# Side-chain replacements in a minibinder against TsaE

Target sequence: MITSKSEEETKKIAKKIAEKVENGGFIALFGDLGSGKTVFVKGLAEAFNIKGFSVKSPTYTYIRRYPLEIKNIYHIDLYRLEKIDELLLREILELMEDDKNILIIEWAEKMLENLPSKRIDVVFKYLDENSRQIDIHDKTGN

Starting binder sequence: NEEREAIIAFLRESFMKQMRYLRDGEKEAFKEEIELFKKYGALVDSQYQYFASMLKSLYNDQFGPFNQ

Here is the predicted structure of the unmutated complex.
Amino acid sequence: MITSKSEEETKKIAKKIAEKVENGGFIALFGDLGSGKTVFVKGLAEAFNIKGFSVKSPTYTYIRRYPLEIKNIYHIDLYRLEKIDELLLREILELMEDDKNILIIEWAEKMLENLPSKRIDVVFKYLDENSRQIDIHDKTGN
Amino acid sequence: NEEREAIIAFLRESFMKQMRYLRDGEKEAFKEEIELFKKYGALVDSQYQYFASMLKSLYNDQFGPFNQ
């Protein structure tokens, strides 16, 4: 459990998590609006050196792909989804079959039982204007 | 299997509701909801025990242990 007192501290935490998944992985983000997920995702994007990263969630397609030289980073935002359908779920799970891919899922609460067993869960809670609570559960076995 | 899907839909909503209760300081509502979450989660998948533990950990860090 970490208290972050600035956007820069939140990005620092994200950069440490990015190191844990540099060779592939699944990061599940939990928390309400304004809880720090967007800043955390920006920190991940900076750590992966993603060019042209969009701060806007991939609302219409739910999935945005950022190709790197030897891997892909997928930013998935389930915020607007009322119910995950079988096709979307299958697509997400198939992306994980390539063990070099990195999946970042916002609003992971919407696919609880379908999350892969090996993952990193990051839980965000708003404390005040400058502070967030960040709880990290590393389920990768490393 | 429609009944299982209804329980899963409830569990997703219950998780999000509990996160809102933590945000809003609604201690008693949280305590009541997490018991329903644990009860119905046990009918679906053992991973829901982990999610209940995650929610309880967030409560304890914010408010202190509610079972003590």

The target is the tRNA threonylcarbamoyladenosine biosynthesis protein TsaE from unclassified Candidatus Peregrinibacteria. Its site combines hydrophobic residues (Phe30, Leu112, Val123) with charged ones (Glu109, Glu113, Arg119, Lys139) and faces helices 1 and 3 of the 68-residue binder. Every structure and binding outcome here is computed rather than measured.

Each step modifies the baseline, the best design so far. Residues below belong to the binder unless assigned to the target.

## Step 1: Ile8Tyr, Gln18Met, Phe51Tyr

In helix 1, Ile8 rests against target Glu113 and Gln18 has no lasting contact; in helix 3, Phe51 meets target Phe30, Leu112 and Leu115. It would seem that these replacements leave predicted affinity much higher, and the variant becomes the baseline.

Tyr8 still meets target Glu113, and Met18 remains unengaged. Tyr51 hydrogen-bonds to the target's Leu112 backbone and Arg119. Its hydroxyl plausibly anchors the ring where hydrophobic surface meets polar groups, although its contribution is not isolated.

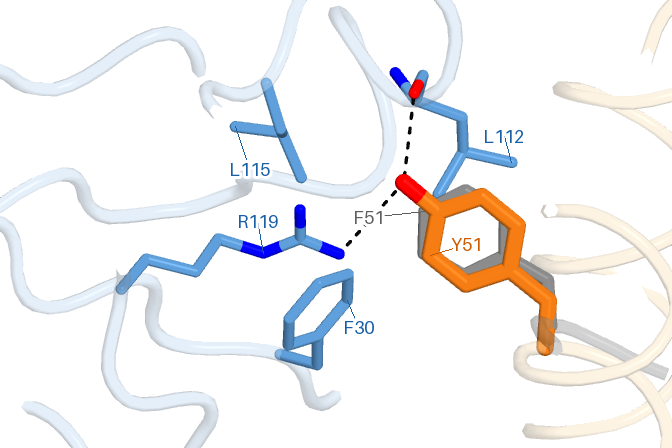
Phe51Tyr, with the old side chain gray, the new one orange, and target Phe30, Leu112, Leu115 and Arg119 blue. In every panel, a dashed line is a polar contact in that particular model; the text goes by what most predictions agree on, which may be fewer bonds.

## Step 2: Arg12Trp, Tyr48Leu, Met54His

Arg12 forms a salt bridge from helix 1 to target Glu113. On helix 3, Tyr48 touches target Leu112, and Met54 touches target Asp121, Val123 and His137. Computationally, this variant binds far less favorably than the baseline. No reliable pose emerges; losing a charge pair and making a packing residue more polar may both contribute.

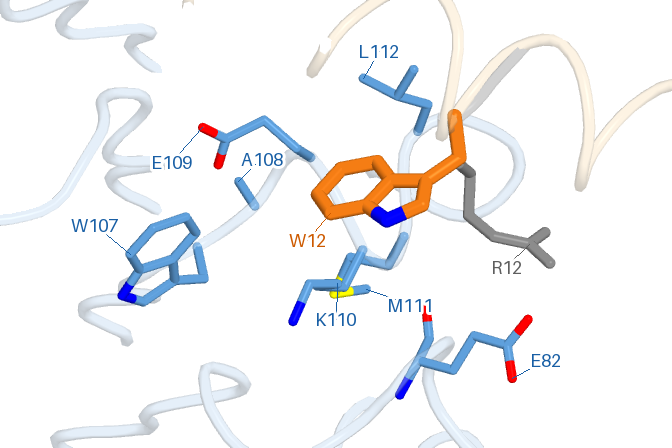
Arg12Trp superimposed on the baseline pose, near target Glu109, Lys110 and Leu112.

## Step 3: Tyr8Lys, Tyr51Phe, Asp61Glu

Tyr8 contacts target Glu113, Tyr51 bonds to target Leu112 and Arg119, and Asp61 in helix 3 touches target Met1. This variant's predicted binding is much weaker than the baseline's. Lys8 gains a salt bridge to target Glu113 and Glu61 preserves the old contact, but apparently neither compensates for the hydrogen bonds Phe51 cannot make.

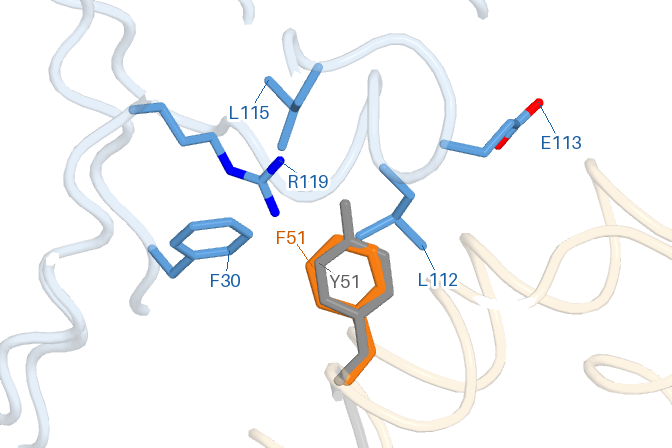
Tyr51Phe beside target Phe30, Leu112 and Arg119.

## Step 4: Tyr8His, Phe15Asn

Tyr8 lies against target Glu113, while Phe15, further along helix 1, meets target Phe30, Glu109 and Leu112. The pair would seem to leave predicted affinity far lower. The binder cannot be placed confidently, perhaps because small, polar asparagine poorly covers a hydrophobic patch.

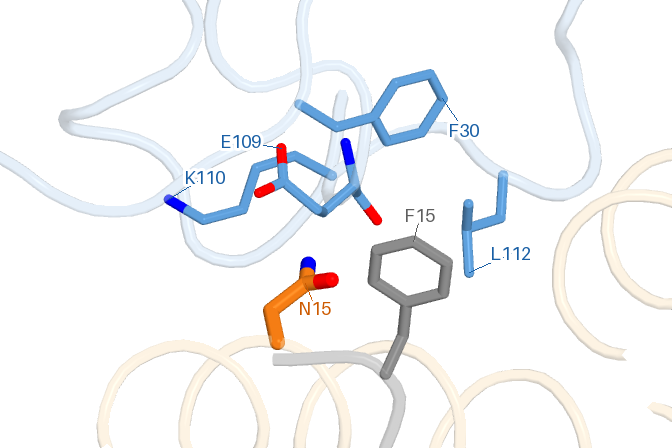
Phe15Asn overlaid on the baseline pose, with target Phe30, Glu109 and Leu112.

## Step 5: Arg12His, Phe15Tyr, Met16Tyr

Arg12 pairs with target Glu113, Phe15 covers target Phe30 and Leu112, and Met16 touches target Glu109 and Lys110. In the computation, this binder compares very unfavorably with the baseline. Its placement is uncertain, but a lost salt bridge and crowding along helix 1 are possible causes.

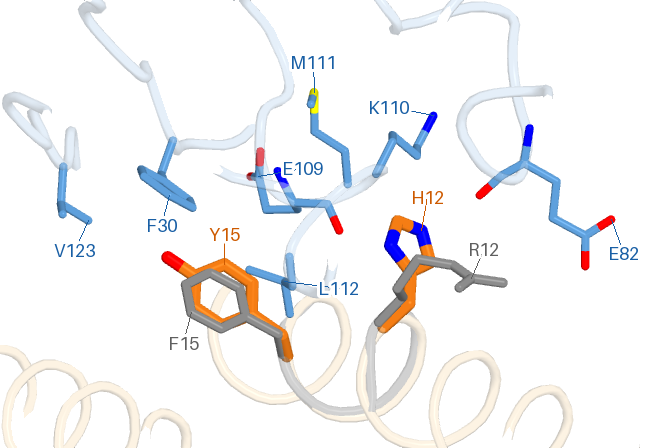
Arg12His and Phe15Tyr laid onto the baseline pose, near target Phe30, Glu109 and Lys110.

## Step 6: Gln47Asp, Tyr51Phe

Gln47, in helix 3, grazes target Leu112 and Arg119, the hydrogen-bond partners of Tyr51. Modelled binding for this variant is weaker than the baseline's. Asp47 forms a salt bridge with target Lys139, but the hydrogen bonds disappear, and Tyr48 and Leu58 lose contact with target Leu112 and Val123, respectively. These losses probably outweigh the gain.

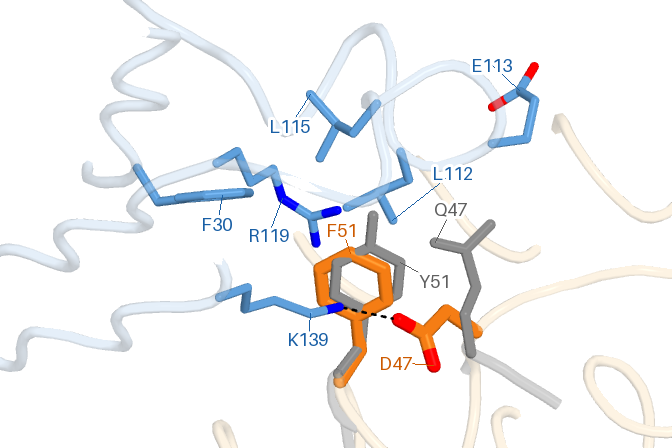
Gln47Asp and Tyr51Phe with target Leu112, Arg119 and Lys139.

## Step 7: Arg12Lys, Tyr51Phe

Arg12 touches target Lys83 and Lys110 and pairs with target Glu113; Tyr51 bonds to target Leu112 and Arg119. These conservative replacements appear to leave computed affinity much lower. Lys12 retains only target Lys110, Glu5 loses its salt bridge to target Lys83, and Phe51 makes no hydrogen bonds. Preserving charge and ring shape seems insufficient.

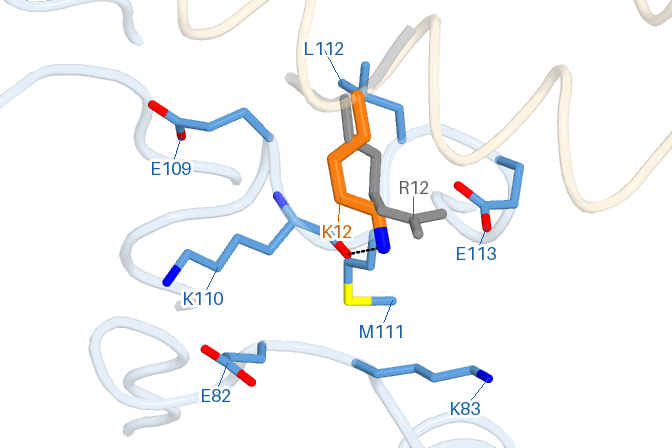
Arg12Lys among target Lys83, Lys110 and Glu113.

## Step 8: Phe15Met, Tyr51Leu, Asp61Tyr

Phe15 and Tyr51 both press against target Leu112, while Asp61 meets target Met1. Computationally, the variant binds far less well than the baseline. No dependable pose results, possibly because two rings are removed from the same hydrophobic patch.

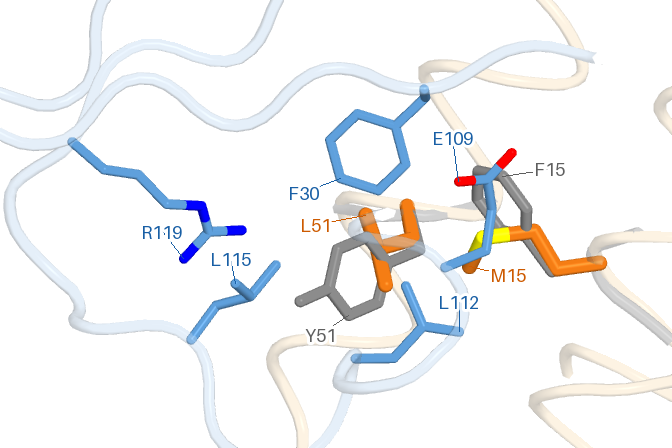
Phe15Met and Tyr51Leu superimposed on the baseline pose, with target Phe30, Leu112 and Arg119.

## Step 9: Leu22Asp, Tyr48Phe

Leu22, in helix 1, brushes target Lys125, and Tyr48 rests on target Leu112. Here predicted binding is much weaker than the baseline's, and the complex has no trustworthy arrangement. The old contacts do not explain so large a loss, though aspartate favors helices less than leucine does.

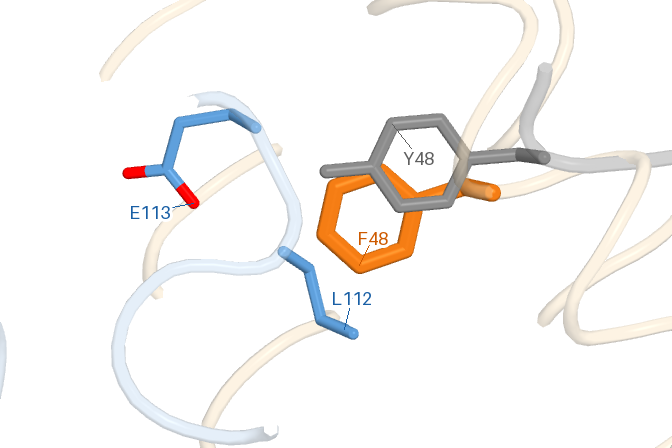
Tyr48Phe overlaid on the baseline pose, beside target Leu112 and Glu113.

## Step 10: Tyr8Leu, Tyr51Phe

Tyr8 touches target Glu113, and Tyr51 links target Leu112 and Arg119. Replacing both would seem to lower predicted affinity. Leu8 keeps the old contact, and Phe51 nestles against target Phe30, Leu112 and Leu115, suggesting that broader nonpolar contact cannot substitute for the hydroxyl.

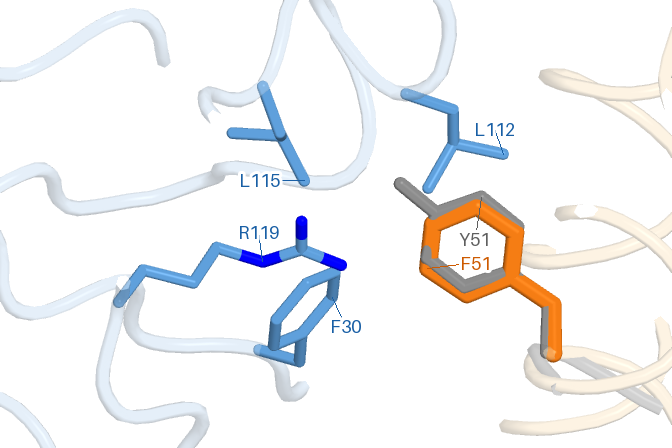
Tyr51Phe amid target Phe30, Leu112, Leu115 and Arg119.

## Step 11: Tyr51Phe, Tyr59Phe

Tyr51 bonds to target Leu112 and Arg119, whereas Tyr59, also in helix 3, has no persistent target contact. Computed binding compares very unfavorably with the baseline. Phe51 touches target Leu112 and Leu115 without hydrogen bonds, and Phe59 stays unengaged. This points toward the Tyr51 hydroxyl, although Tyr59 could matter to the binder's fold.

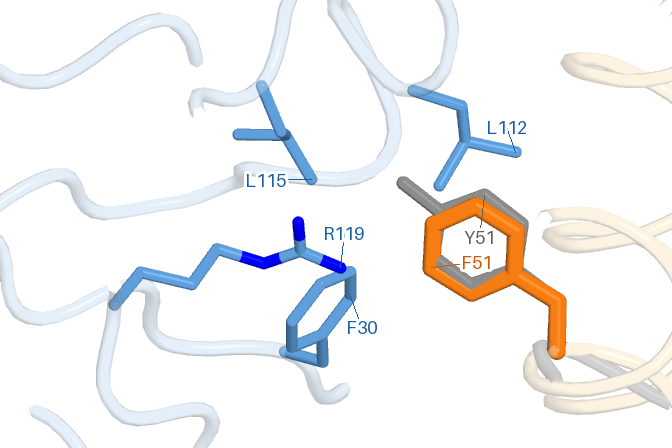
Tyr51Phe near target Leu112, Leu115 and Arg119.

## Step 12: Gln47Asn, Asp61Glu, Pro65Lys

Gln47 skims target Leu112 and Arg119, Asp61 touches target Met1, and the loop residue Pro65 has no regular partner. The variant's expected binding is weaker than the baseline's. Asn47 just reaches target Lys139, Glu61 keeps target Met1, and Lys65 gains no steady contact. These small shifts offer no clear explanation.

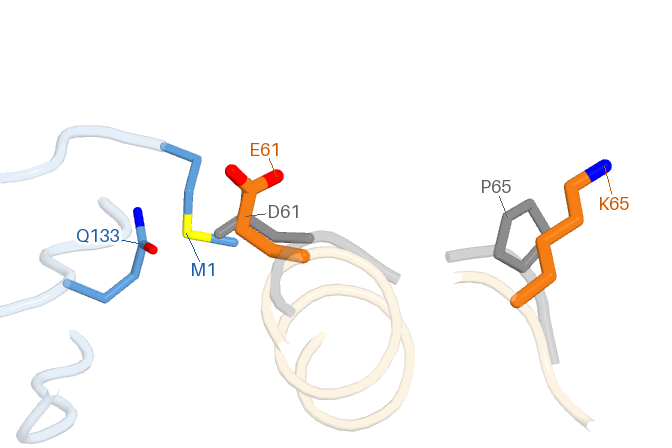
Asp61Glu and Pro65Lys with target Met1 and Gln133.

## Step 13: Gly25Asn, Gln47Glu

Gly25 sits in a loop without lasting target contact, and Gln47 lightly touches target Leu112 and Arg119. It would seem that these replacements leave predicted affinity higher, and both enter the baseline.

Glu47 forms salt bridges with target Arg119 and Lys139, and Asp61 gains one with target Lys125. Glutamate plausibly supplies both charge and reach, since the shorter Asp47 paired only with target Lys139. Asn25 has no steady target contact, but an effect on the loop cannot be excluded.

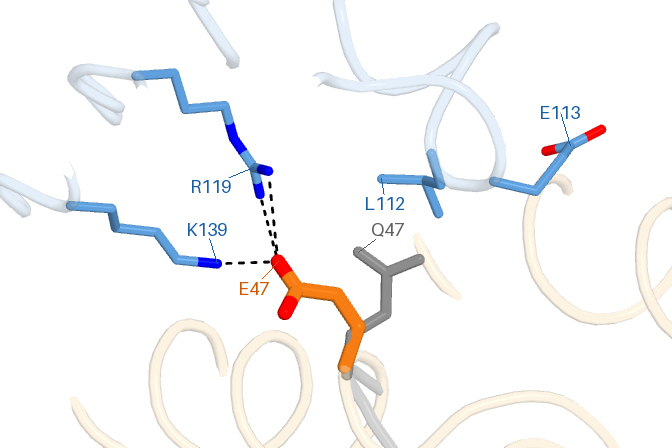
Gln47Glu beside target Leu112, Arg119 and Lys139.

## Step 14: Leu22Val, Glu47Gln, Tyr51Met

Leu22 grazes target Lys125, Glu47 pairs with target Arg119 and Lys139, and Tyr51 bonds to target Leu112 and Arg119. Computationally, this variant binds far less favorably than the new baseline. No convincing pose is found, perhaps because helix 3 loses a charge and a hydroxyl-bearing ring together.

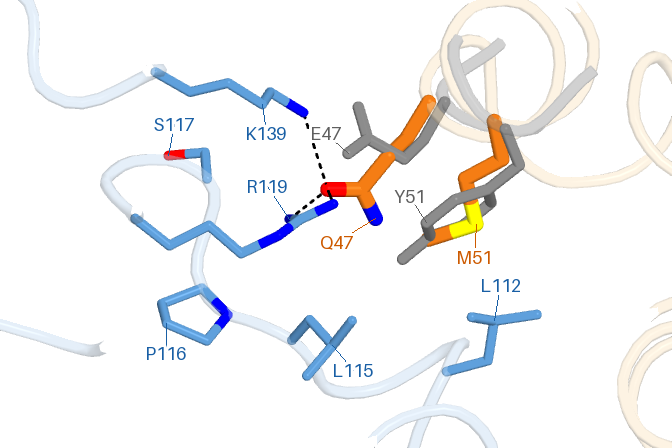
Glu47Gln and Tyr51Met laid onto the baseline pose, near target Leu112, Arg119 and Lys139.

## Step 15: Tyr8Ala, Met16Gln, Glu47Asp

Tyr8 meets target Glu113, Met16 lies across target Glu109 and Lys110, and Glu47 bridges target Arg119 and Lys139. This variant's modelled binding is much weaker than the baseline's. Ala8 and Gln16 keep the same partners, but Asp47 pairs only with target Lys139. Shorter reach and reduced nonpolar surface may share responsibility.

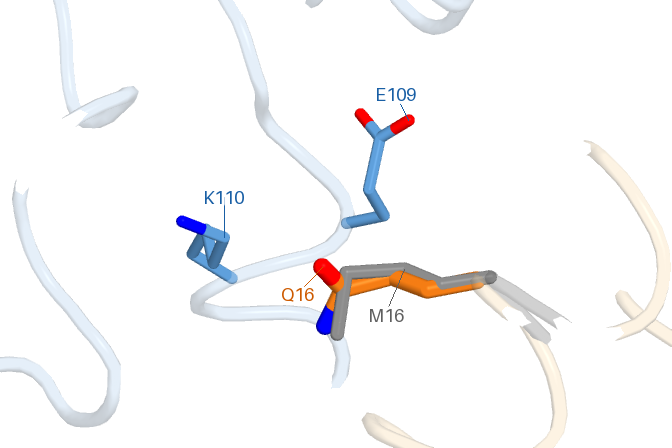
Met16Gln with target Glu109 and Lys110.

## Step 16: Tyr8Ile, Tyr51Phe

Tyr8, against target Glu113, and Tyr51, bonded to target Leu112 and Arg119, revert to their starting identities. This appears to leave predicted affinity far lower. Ile8 still touches target Glu113, though Arg12 packs less closely there, and Phe51 regains its original contacts. The missing hydrogen bonds are again a likely cause.

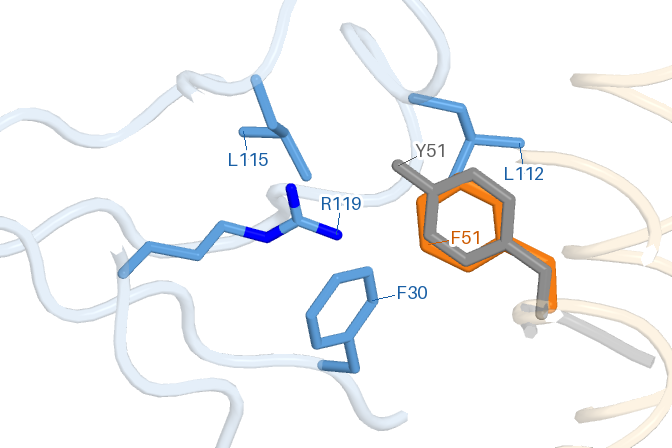
Tyr51Phe alongside target Phe30, Leu112, Leu115 and Arg119.

## Step 17: Met19Glu, Glu47Gln, Tyr51Phe

Met19, in helix 1, brushes target Gly31, Val123 and Phe124, while Glu47 and Tyr51 both engage target Arg119. In the computation, this binder compares very unfavorably with the baseline. Glu19 hydrogen-bonds to the target's Gly31 backbone but approaches target Glu109. That repulsion probably compounds the loss of salt bridges at position 47 and hydrogen bonds at 51.

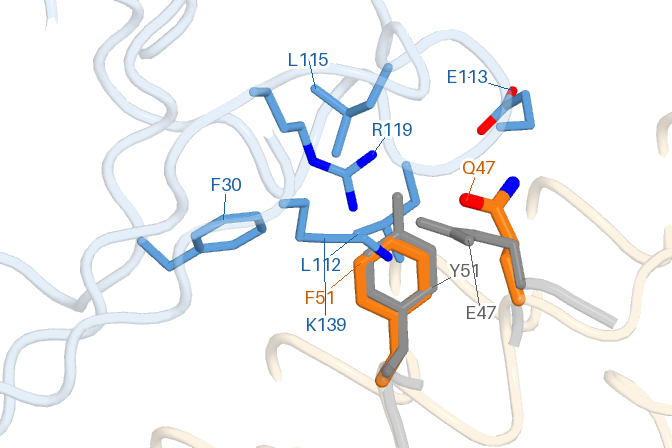
Glu47Gln and Tyr51Phe with target Leu112, Arg119 and Lys139.

## The design carrying Ile8Tyr, Gln18Met, Gly25Asn, Gln47Glu and Phe51Tyr

The best design combines steps 1 and 13 and is predicted, with a confidently modelled interface, to bind far better than the starting binder.

Final sequence: NEEREAIYAFLRESFMKMMRYLRDNEKEAFKEEIELFKKYGALVDSEYQYYASMLKSLYNDQFGPFNQ

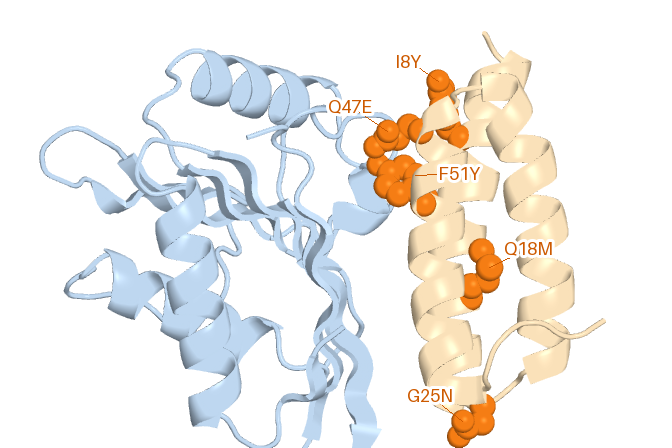
The final complex, with the target pale blue, the binder pale orange, and side chains that differ from the start as orange spheres.

On helix 3, the predictions favor tyrosine at 51, bonding to the target's Leu112 backbone and Arg119, and glutamate at 47, long enough to reach both target Arg119 and Lys139. Tyr48, Tyr50, Met54 and Leu58 supply bulky packing groups, while Asp61 and Gln62 offer polar partners to target Lys125.

On helix 1, they favor phenylalanine at 15 over target Phe30 and Leu112, and arginine at 12 paired with target Glu113. Tyr8 and Met16 add packing, and Glu5 and Arg23 complement the charges of target Lys83 and Asp32, respectively.

The predictions disfavor removing the hydroxyl at 51, shortening or neutralizing Glu47, replacing Arg12 or Phe15, and placing an acid near target Glu109. Because every step combines replacements, each of these preferences remains an inference.